Interviewer: What surface does the binder cover on this target, an SGNH/GDSL hydrolase family protein from Bacillaceae?

Designer: A patch of loops and short helical stretches, with exposed aromatic side chains among polar and charged ones. The 77-residue minibinder lays two helices and their connecting loop across it. The structures and outcomes here are a model's predictions, not measurements.

Interviewer: The target sequence is MLKKFTLLYVALAMILSSCSQFESLQKGNFNKVKETGVELKEALPTSFFPRDLHIVAAGDSLTQGVGDSTNTGGYIPYLTEQLENEKAIKNANFENFGVRGNRTDQLLKRLNNKNVQSSIKEADLIILTIGGNDLMKVVKQNFSSLNLNLFHAEQKLFAKQLQEIFLSIRSHNQEAPIVLVGLYNPFYSWFADVEEMNQIVDEWNSQSLSIVTQDGNAHFVDIHDIFLNNEENLLYTDYFHPNDRGYQLIADRIYETLDEQVIDSISN

The starting binder is EEEEEEEEEEKLRKLNRALEESKEQLEMIKELIEQYENSPNKTPFGERLYEMLQKMAEKLKERIRRLEEEQEEFERQ

In silico complex, binder last:
Amino acid sequence: MLKKFTLLYVALAMILSSCSQFESLQKGNFNKVKETGVELKEALPTSFFPRDLHIVAAGDSLTQGVGDSTNTGGYIPYLTEQLENEKAIKNANFENFGVRGNRTDQLLKRLNNKNVQSSIKEADLIILTIGGNDLMKVVKQNFSSLNLNLFHAEQKLFAKQLQEIFLSIRSHNQEAPIVLVGLYNPFYSWFADVEEMNQIVDEWNSQSLSIVTQDGNAHFVDIHDIFLNNEENLLYTDYFHPNDRGYQLIADRIYETLDEQVIDSISN
Amino acid sequence: EEEEEEEEEEKLRKLNRALEESKEQLEMIKELIEQYENSPNKTPFGERLYEMLQKMAEKLKERIRRLEEEQEEFERQ
């Protein structure tokens, strides 16, 4: 028996104070538990020891939940319910750092906040919504002479800052999957479809997908098509942000991506 | 009784929030509309957005009017 058994008593004692369901694992033969613990872990289904997830949600009004009738974080309550139905997941605990109106530069600055950094460090999953206000900045600053080239120029800055956001997150958490929720066109449901806006959203989403792919453990959630629908009202009374139904559909799309690509990795 | 009071208070809170948010959005849209109308150089892209913003403004004005009427009704009893 190695001296590691005596060190194990301290580590297990600290863990045990928060989780009584693991008593049987602690009583095992310590040397054999280390070897058997690895084998036992691999032999048991992940749902046998459901875990709590710490999820950091950051970004703009879609994460803050503007348009949500419950004031509970937009897509978050729907996604929480879906995740907690997974046998491998006991609780999905969200920390919400959404801020209405934030652009990529403002989110990047907030990632220098020690509390945000601490939460990212402990996160099992990170979900981002950002970029809509970067688009709206172009509209607000250039409306009198708006053209596609202004959006293409801003796209370069958006891409650079989004890349810096990923690097900043990775400086605090190398392992957790990052989910980036894509952009949508809020103007599609109006009488005049502004086709240029669809083109811009597609181009920025393609750029976002490229950046996501470079990370190695990031996933892009495309929501553009959800809001290309005239049969159902998905917008809040401001005709810009999602309503409750819109947020539910966003959560469904996030969950589909998590279920297919992420849940197995965060439950191991 | 108590349940009905809490339900009515929640309705009023949602009403006031919707009204405030609709007014805020309308003010942003009005600023963009005015900016465009004062512009000497207009583009076809800007014209389509302007027409859309005008329609959004009219719908928001009508929604605000309905919310204000509903708020007024609530205050009477």
């Amino acid at each position: 028996m190695l001296k590691k058994f005596t060190l194990l008593y301290v580590a297990l004692a600290m863990i045990l104070s928060s989780c009584s369901q693991f008593e049987s694992l602690q009583k095992g033969n310590f040397n054999k538990v280390k070897e058997t613990g690895v084998e036992l872990k691999e032999a048991l289904p992940t749902s046998f020891f459901p875990r709590d997830l710490h999820i950091v949600a950051a970004g703009d009004s879609l994460t803050q939940g503007v348009g949500d009738s419950t004031n509970t974080g937009g897509y978050i309550p729907y996604l929480t319910e879906q995740l907690e139905n997974e046998k491998a997941i006991k609780n999905a605990n969200f920390e919400n750092f959404g801020v209405r109106g934030n652009r990529t530069d403002q989110l990047l600055k907030r990632l220098n906040n020690k509390n945000v950094q601490s939460s990212i460090k402990e996160a099992d999953l990170i979900i981002l919504t950002i970029g809509g206000n970067d688009l709206m900045k172009v509209v607000k600053q250039n409306f009198s002479s708006l053209n596609l080239n202004l959006f293409h120029a801003e796209q370069k800055l958006f891409a650079k800052q989004l890349q810096e956001i990923f690097l900043s997150i990775r400086s605090h958490n190398q392992e957790a999957p990052i989910v980036l929720v894509g952009l949508y066109n809020p103007f599609y449901s109006w009488f005049a479809d502004v086709e240029e806006m669809n083109q811009i959203v597609d181009e920025w989403n393609s750029q976002s997908l490229s950046i996501v792919t470079q990370d190695g453990n990031a996933h892009f959630v495309d929501i553009h098509d959800i809001f290309l629908n005239n049969e159902e009202n998905l917008l809040y009374t401001d005709y810009f942000h999602p309503n409750d139904r819109g947020y539910q559909l966003i959560a469904d799309r996030i969950y589909e991506t998590l279920d297919e690509q992420v849940i197995d990795s965060i439950s191991n | 009784e108590e349940e009905e009071e809490e339900e009515e208070e929640e309705k009023l809170r949602k009403l006031n929030r919707a009204l405030e948010e609709s007014k805020e959005q309308l003010e942003m849209i009005k600023e963009l509309i005015e900016q465009y109308e004062n512009s000497p150089n207009k583009t076809p892209f800007g014209e389509r957005l302007y027409e859309m913003l005008q329609k959004m403004a009219e719908k928001l004005k009508e929604r605000i009017r309905r919310l204000e009427e509903e708020q007024e009704e609530f205050e009477r009893q």

Each mutant is compared with the incumbent, the best design so far. Does Q25N/K55L improve the binder's affinity?

Designer: No, predicted affinity is steady. In the first helix, N25 trades packing against the target's D238 for a hydrogen bond to its R100. In the second, L55 keeps the target's W190 but loses F191. The starting design stays.

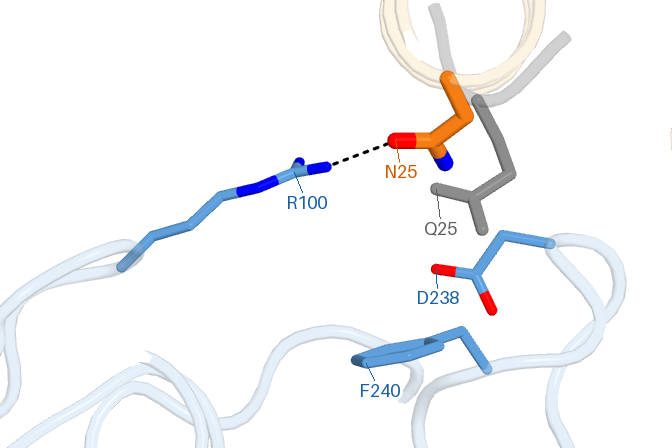
Q25N near the target's R100, D238 and F240, with the old side chain gray, the new orange and target residues blue. Here and below, any dashes link polar atoms that lie close in one sampled model; the discussion ignores those that don't recur across predictions.

Interviewer: Is binding better after E21L/K59A?

Designer: Far better, as modelled, and this becomes the incumbent. L21 gives up a hydrogen bond to the target's Y236 but lies against both that ring and V66, a setting that plausibly suits leucine better than glutamate. The small A59 still touches the target's W190 and Y239, and the binder's A18 and S22 now reach T237. Either mutation could be responsible.

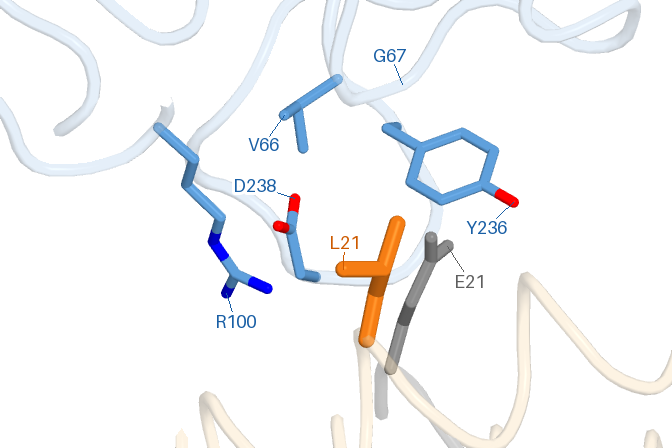
E21L beside the target's V66, G67, R100, Y236 and D238.

Interviewer: Against that incumbent, has L32W/M56I improved binding?

Designer: No, predicted binding has declined sharply. W32, in the first helix, adds the target's M136 and V139 to K140 and F143. I56, in the second, adds Y239 to F187 and W190. The binder's A18 loses T237, so the added bulk may shift the helices.

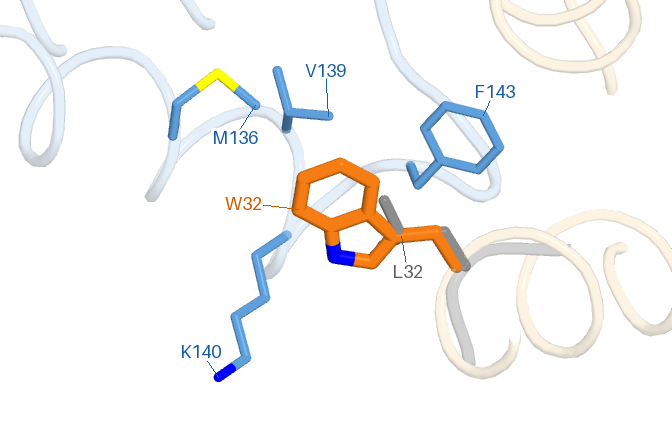
L32W among the target's M136, V139, K140 and F143.

Interviewer: Does M56I alone raise affinity?

Designer: No, computed affinity holds steady, and M56 stays. Isoleucine makes the same aromatic contacts as in the double mutant, which points to L32W, alone or in combination, as the cause of that drop.

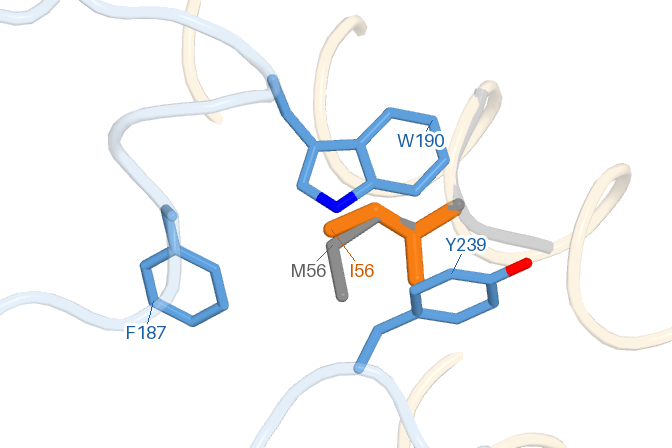
M56I against the target's F187, W190 and Y239.

Interviewer: Is binding better after S39T/L67K?

Designer: It's predicted to be worse. In the binder's loop, T39 still touches the target's S144 but loses serine's hydrogen bond to its backbone. K67, in the second helix, newly reaches T237, while the binder's A18 loses that residue. Either change could cost binding.

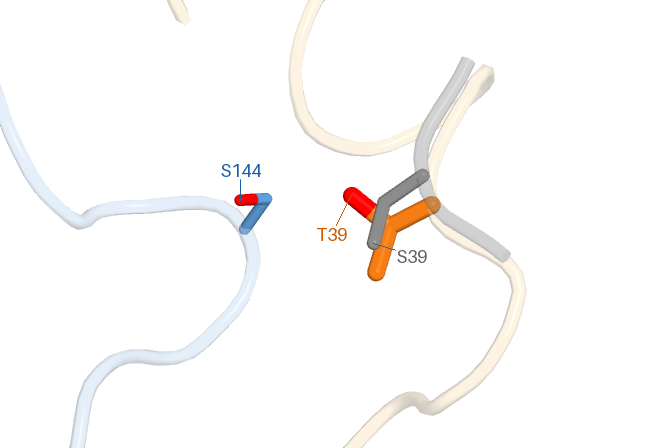
S39T next to the target's S144.

Interviewer: Compared with the incumbent, does M52W/M56F bind better?

Designer: No, modelled binding has declined. Both rings meet the target's aromatic cluster, W52 at W190 and F191, F56 at W190 and Y239. Neither keeps F187, which the flexible methionines perhaps reach more easily.

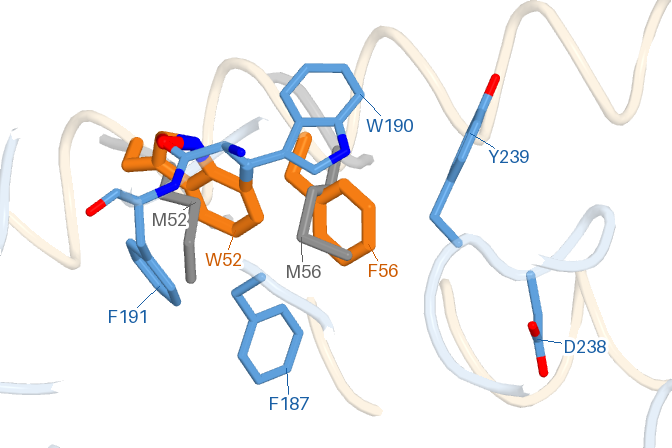
M52W and M56F with the target's F187, W190, F191, D238 and Y239.

Interviewer: Tell me whether R17S/L49V improves affinity.

Designer: No, expected affinity is level. S17, in the first helix, drops arginine's hydrogen bonds to the backbone of the target's D68 and S69. V49, in the second, keeps F143 but loses M197. Those contacts seem dispensable here.

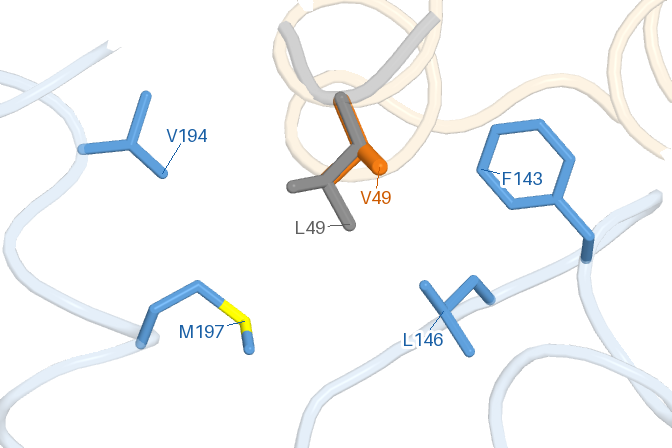
L49V near the target's F143, L146, V194 and M197.

Interviewer: Is binding better after Y36F/F45W, or not?

Designer: Not better; the prediction is unchanged. F36 stays on the target's F143 and adds S144. W45, early in the second helix, keeps the pocket around the target's L146 and F151, exchanging V194 and M197 for I200. The larger ring brings no evident gain.

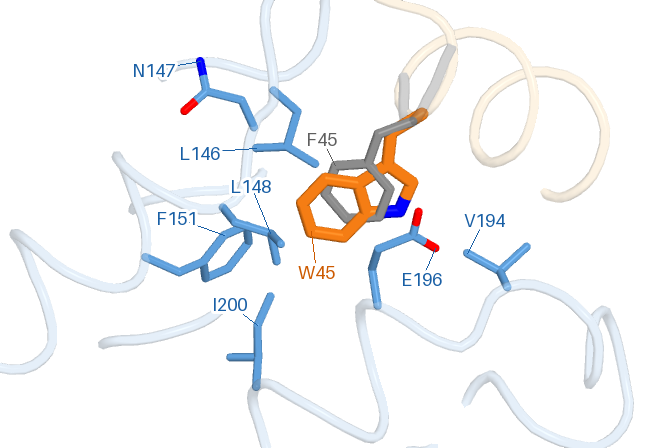
F45W among the target's L146, N147, L148, F151, V194, E196 and I200.

Interviewer: Has L49M improved on the incumbent?

Designer: Yes, predicted binding has improved, and the mutation is carried forward. Leucine touches the target's F143 and M197; methionine also reaches F187 and V194. Its longer, unbranched chain probably fills this hydrophobic hollow more completely.

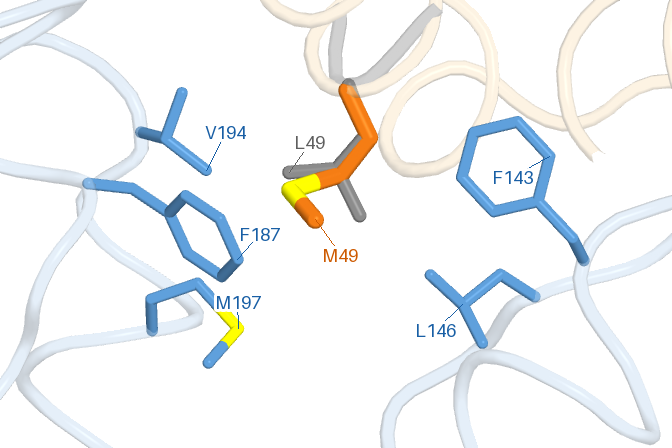
L49M among the target's F143, L146, F187, V194 and M197.

Interviewer: Does P40G improve affinity?

Designer: No, modelled affinity is steady, so proline stays. Neither residue at this position in the binder's loop makes lasting contact with the target.

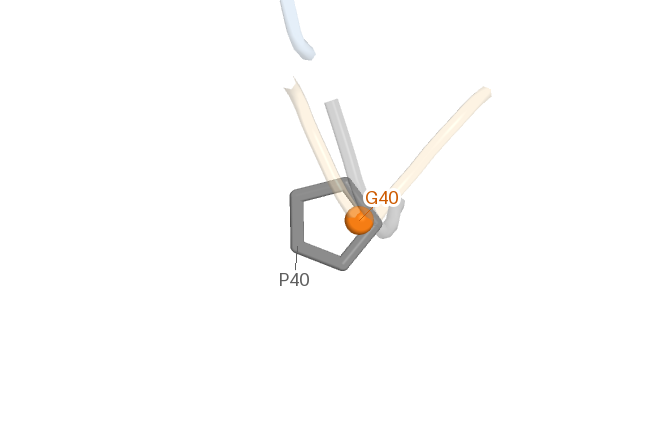
P40G, with no target residue close enough to draw.

Interviewer: Is binding better after E24D/M28F?

Designer: It's unchanged in the prediction. Both sit in the first helix. The shorter D24 preserves the salt bridge to the target's R100, and F28 adds M136 to its contact with K140 without apparent benefit.

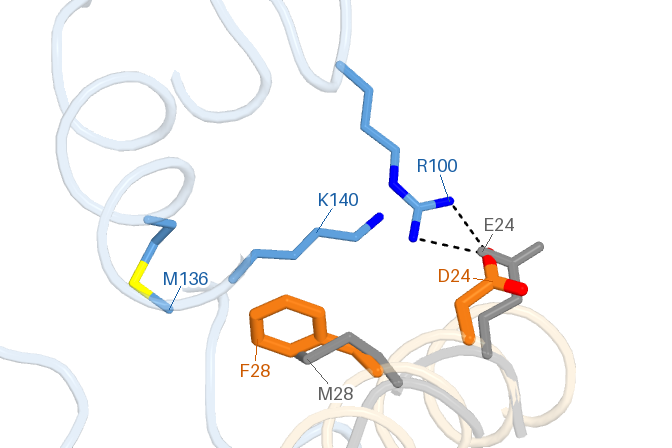
E24D and M28F facing the target's R100, M136 and K140.

Interviewer: Next to the incumbent, has L32G/M56R improved binding?

Designer: No, computed binding has declined. G32 loses the target's K140 and only grazes F143, and glycine tends to loosen helices. R56 hydrogen-bonds to the backbone of the target's P186 and Y239, but leaves W190 and brings charge among aromatic rings. Both are plausible culprits.

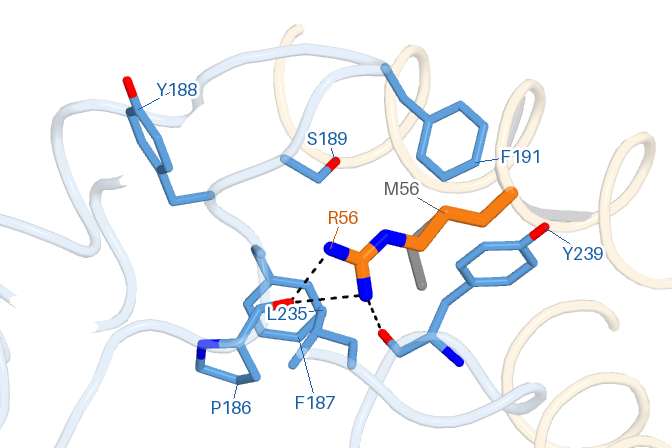
M56R among the target's P186, F187, Y188, S189, F191, L235 and Y239.

Interviewer: Tell me whether A18L/L60K improves affinity.

Designer: No, predicted affinity drops steeply. L18 loses alanine's backbone hydrogen bond to the target's Y236. K60, in the second helix, gains hydrogen bonds with T237 and Y239 but no longer rests on D238. The binder's L21 also loses V66, and its S22 loses T237, suggesting the first helix is displaced, though by which mutation is unclear.

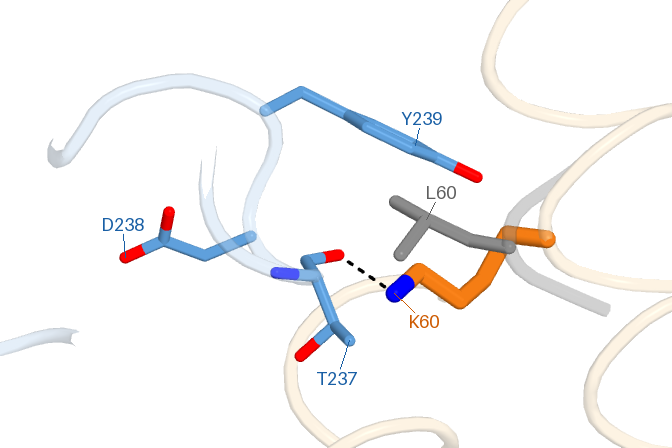
L60K beside the target's T237, D238 and Y239.

Interviewer: Is binding better after R17Y/G46S?

Designer: Better, yes, as modelled, and both join the incumbent. R17 by now only brushes the target's Y236, whereas Y17 lies against it and hydrogen-bonds to the backbone of G67. S46, in the second helix, turns glycine's faint contact into hydrogen bonds with the target's backbone from F143 to L146. Each may anchor a target loop, but their shares can't be separated.

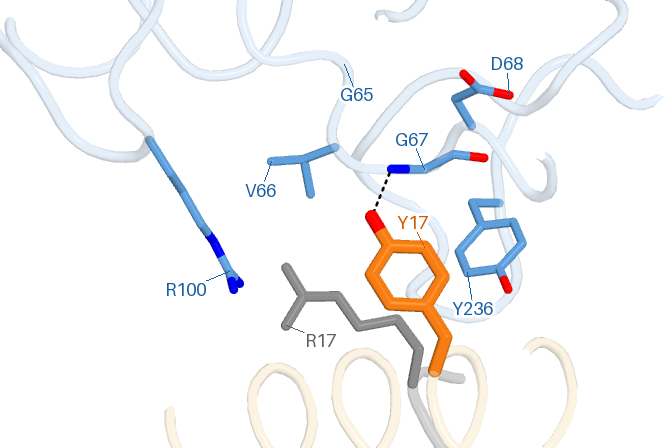
R17Y near the target's G65, V66, G67, D68, R100 and Y236.

Interviewer: Does Q35W/R63E bind better than the incumbent?

Designer: No, predicted binding is on a par. W35, late in the first helix, swaps hydrogen bonds to the target's K140 and F143 backbone for packing along Q141 to F143. E63, in the second, keeps only a touch on T237, losing arginine's hydrogen bonds there and to Y239. Those bonds look replaceable, unless the mutations offset each other.

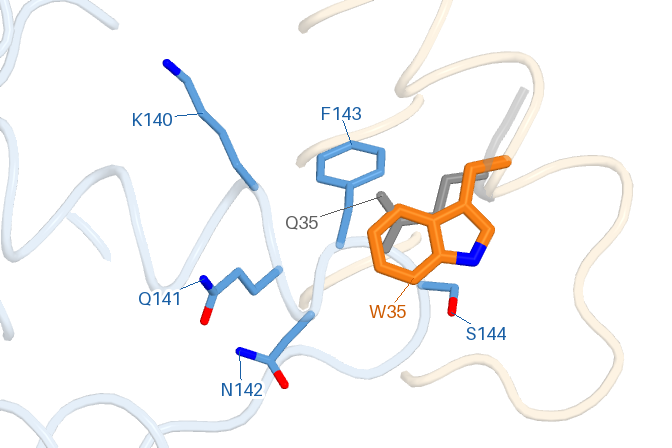
Q35W along the target's K140, Q141, N142, F143 and S144.

Interviewer: Does Y36F/M52L raise affinity?

Designer: No, expected affinity is steady. F36 keeps the target's F143 and S144, so tyrosine's hydroxyl seems unnecessary. L52 loses F191 but holds F187 and W190, apparently enough.

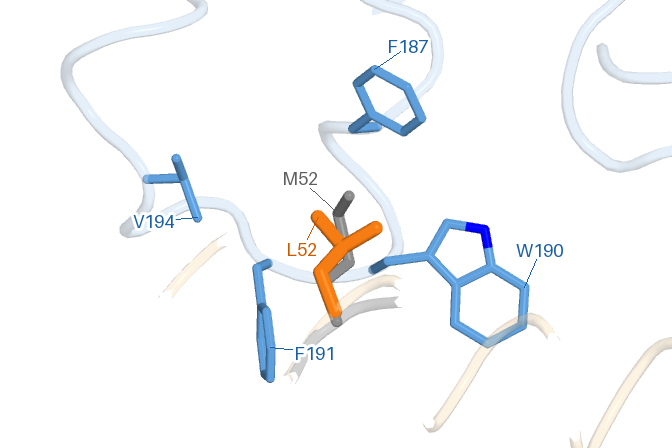
M52L by the target's F187, W190, F191 and V194.

Interviewer: Is binding better after S22L/M56L?

Designer: The prediction is worse. L22 touches the target's T237 and D238 but cannot make serine's hydrogen bonds to T237. L56 moves to Y239, leaving both F187 and W190, which isoleucine retains. Either loss could account for it.

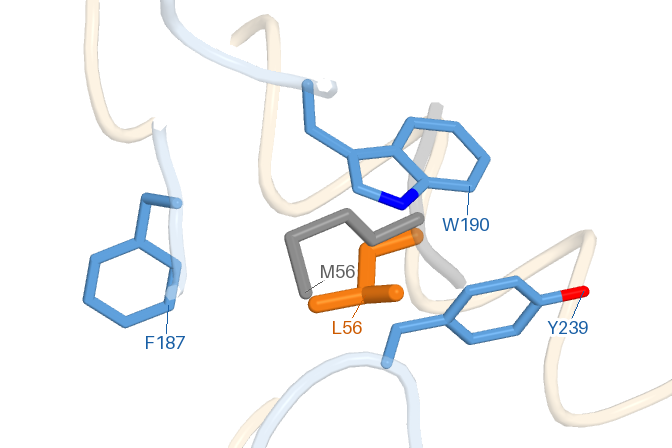
M56L near the target's F187, W190 and Y239.

Interviewer: Which design is best overall?

Designer: The one carrying R17Y/E21L/G46S/L49M/K59A, predicted to bind far better than the start, with a confidently modelled interface. Its sequence is EEEEEEEEEEKLRKLNYALELSKEQLEMIKELIEQYENSPNKTPFSERMYEMLQKMAEALKERIRRLEEEQEEFERQ

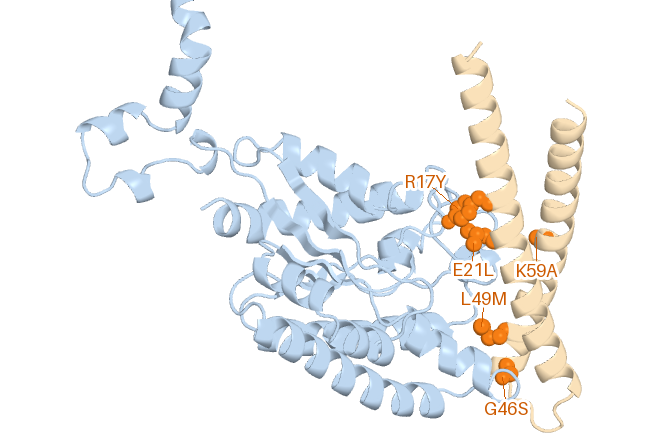
The final complex, with the target pale blue, the binder pale orange and side chains that differ from the start as orange spheres.

Interviewer: What does this target want from a binder?

Designer: The predictions favor flexible hydrophobic side chains in the middle of the interface. That means methionine at binder position 49, reaching the target's F143, F187, V194 and M197, and methionine at 52 and 56 against F187 and W190, with leucine tolerated at 52 and isoleucine at 56. The binder's L32 and an aromatic at 36 cover F143, while an aromatic at 45 fills the pocket by F151.

Around the target's Y236 to Y239, they favor tyrosine at binder position 17, leucine at 21 and 60, and alanine at 18 and 59, with an acid at 24 facing R100. Serines at 22, 39 and 46 supply hydrogen bonds to target loops. Much of this rests on paired mutations, so individual roles remain inferences.

They discourage tryptophan at 32 and, less certainly, glycine there, large rings at 52 and 56 together, arginine or leucine at 56, bulk at 18 or 22, threonine at 39, and lysine at 60. Extra contacts alone don't ensure better predicted binding, particularly when existing ones are lost.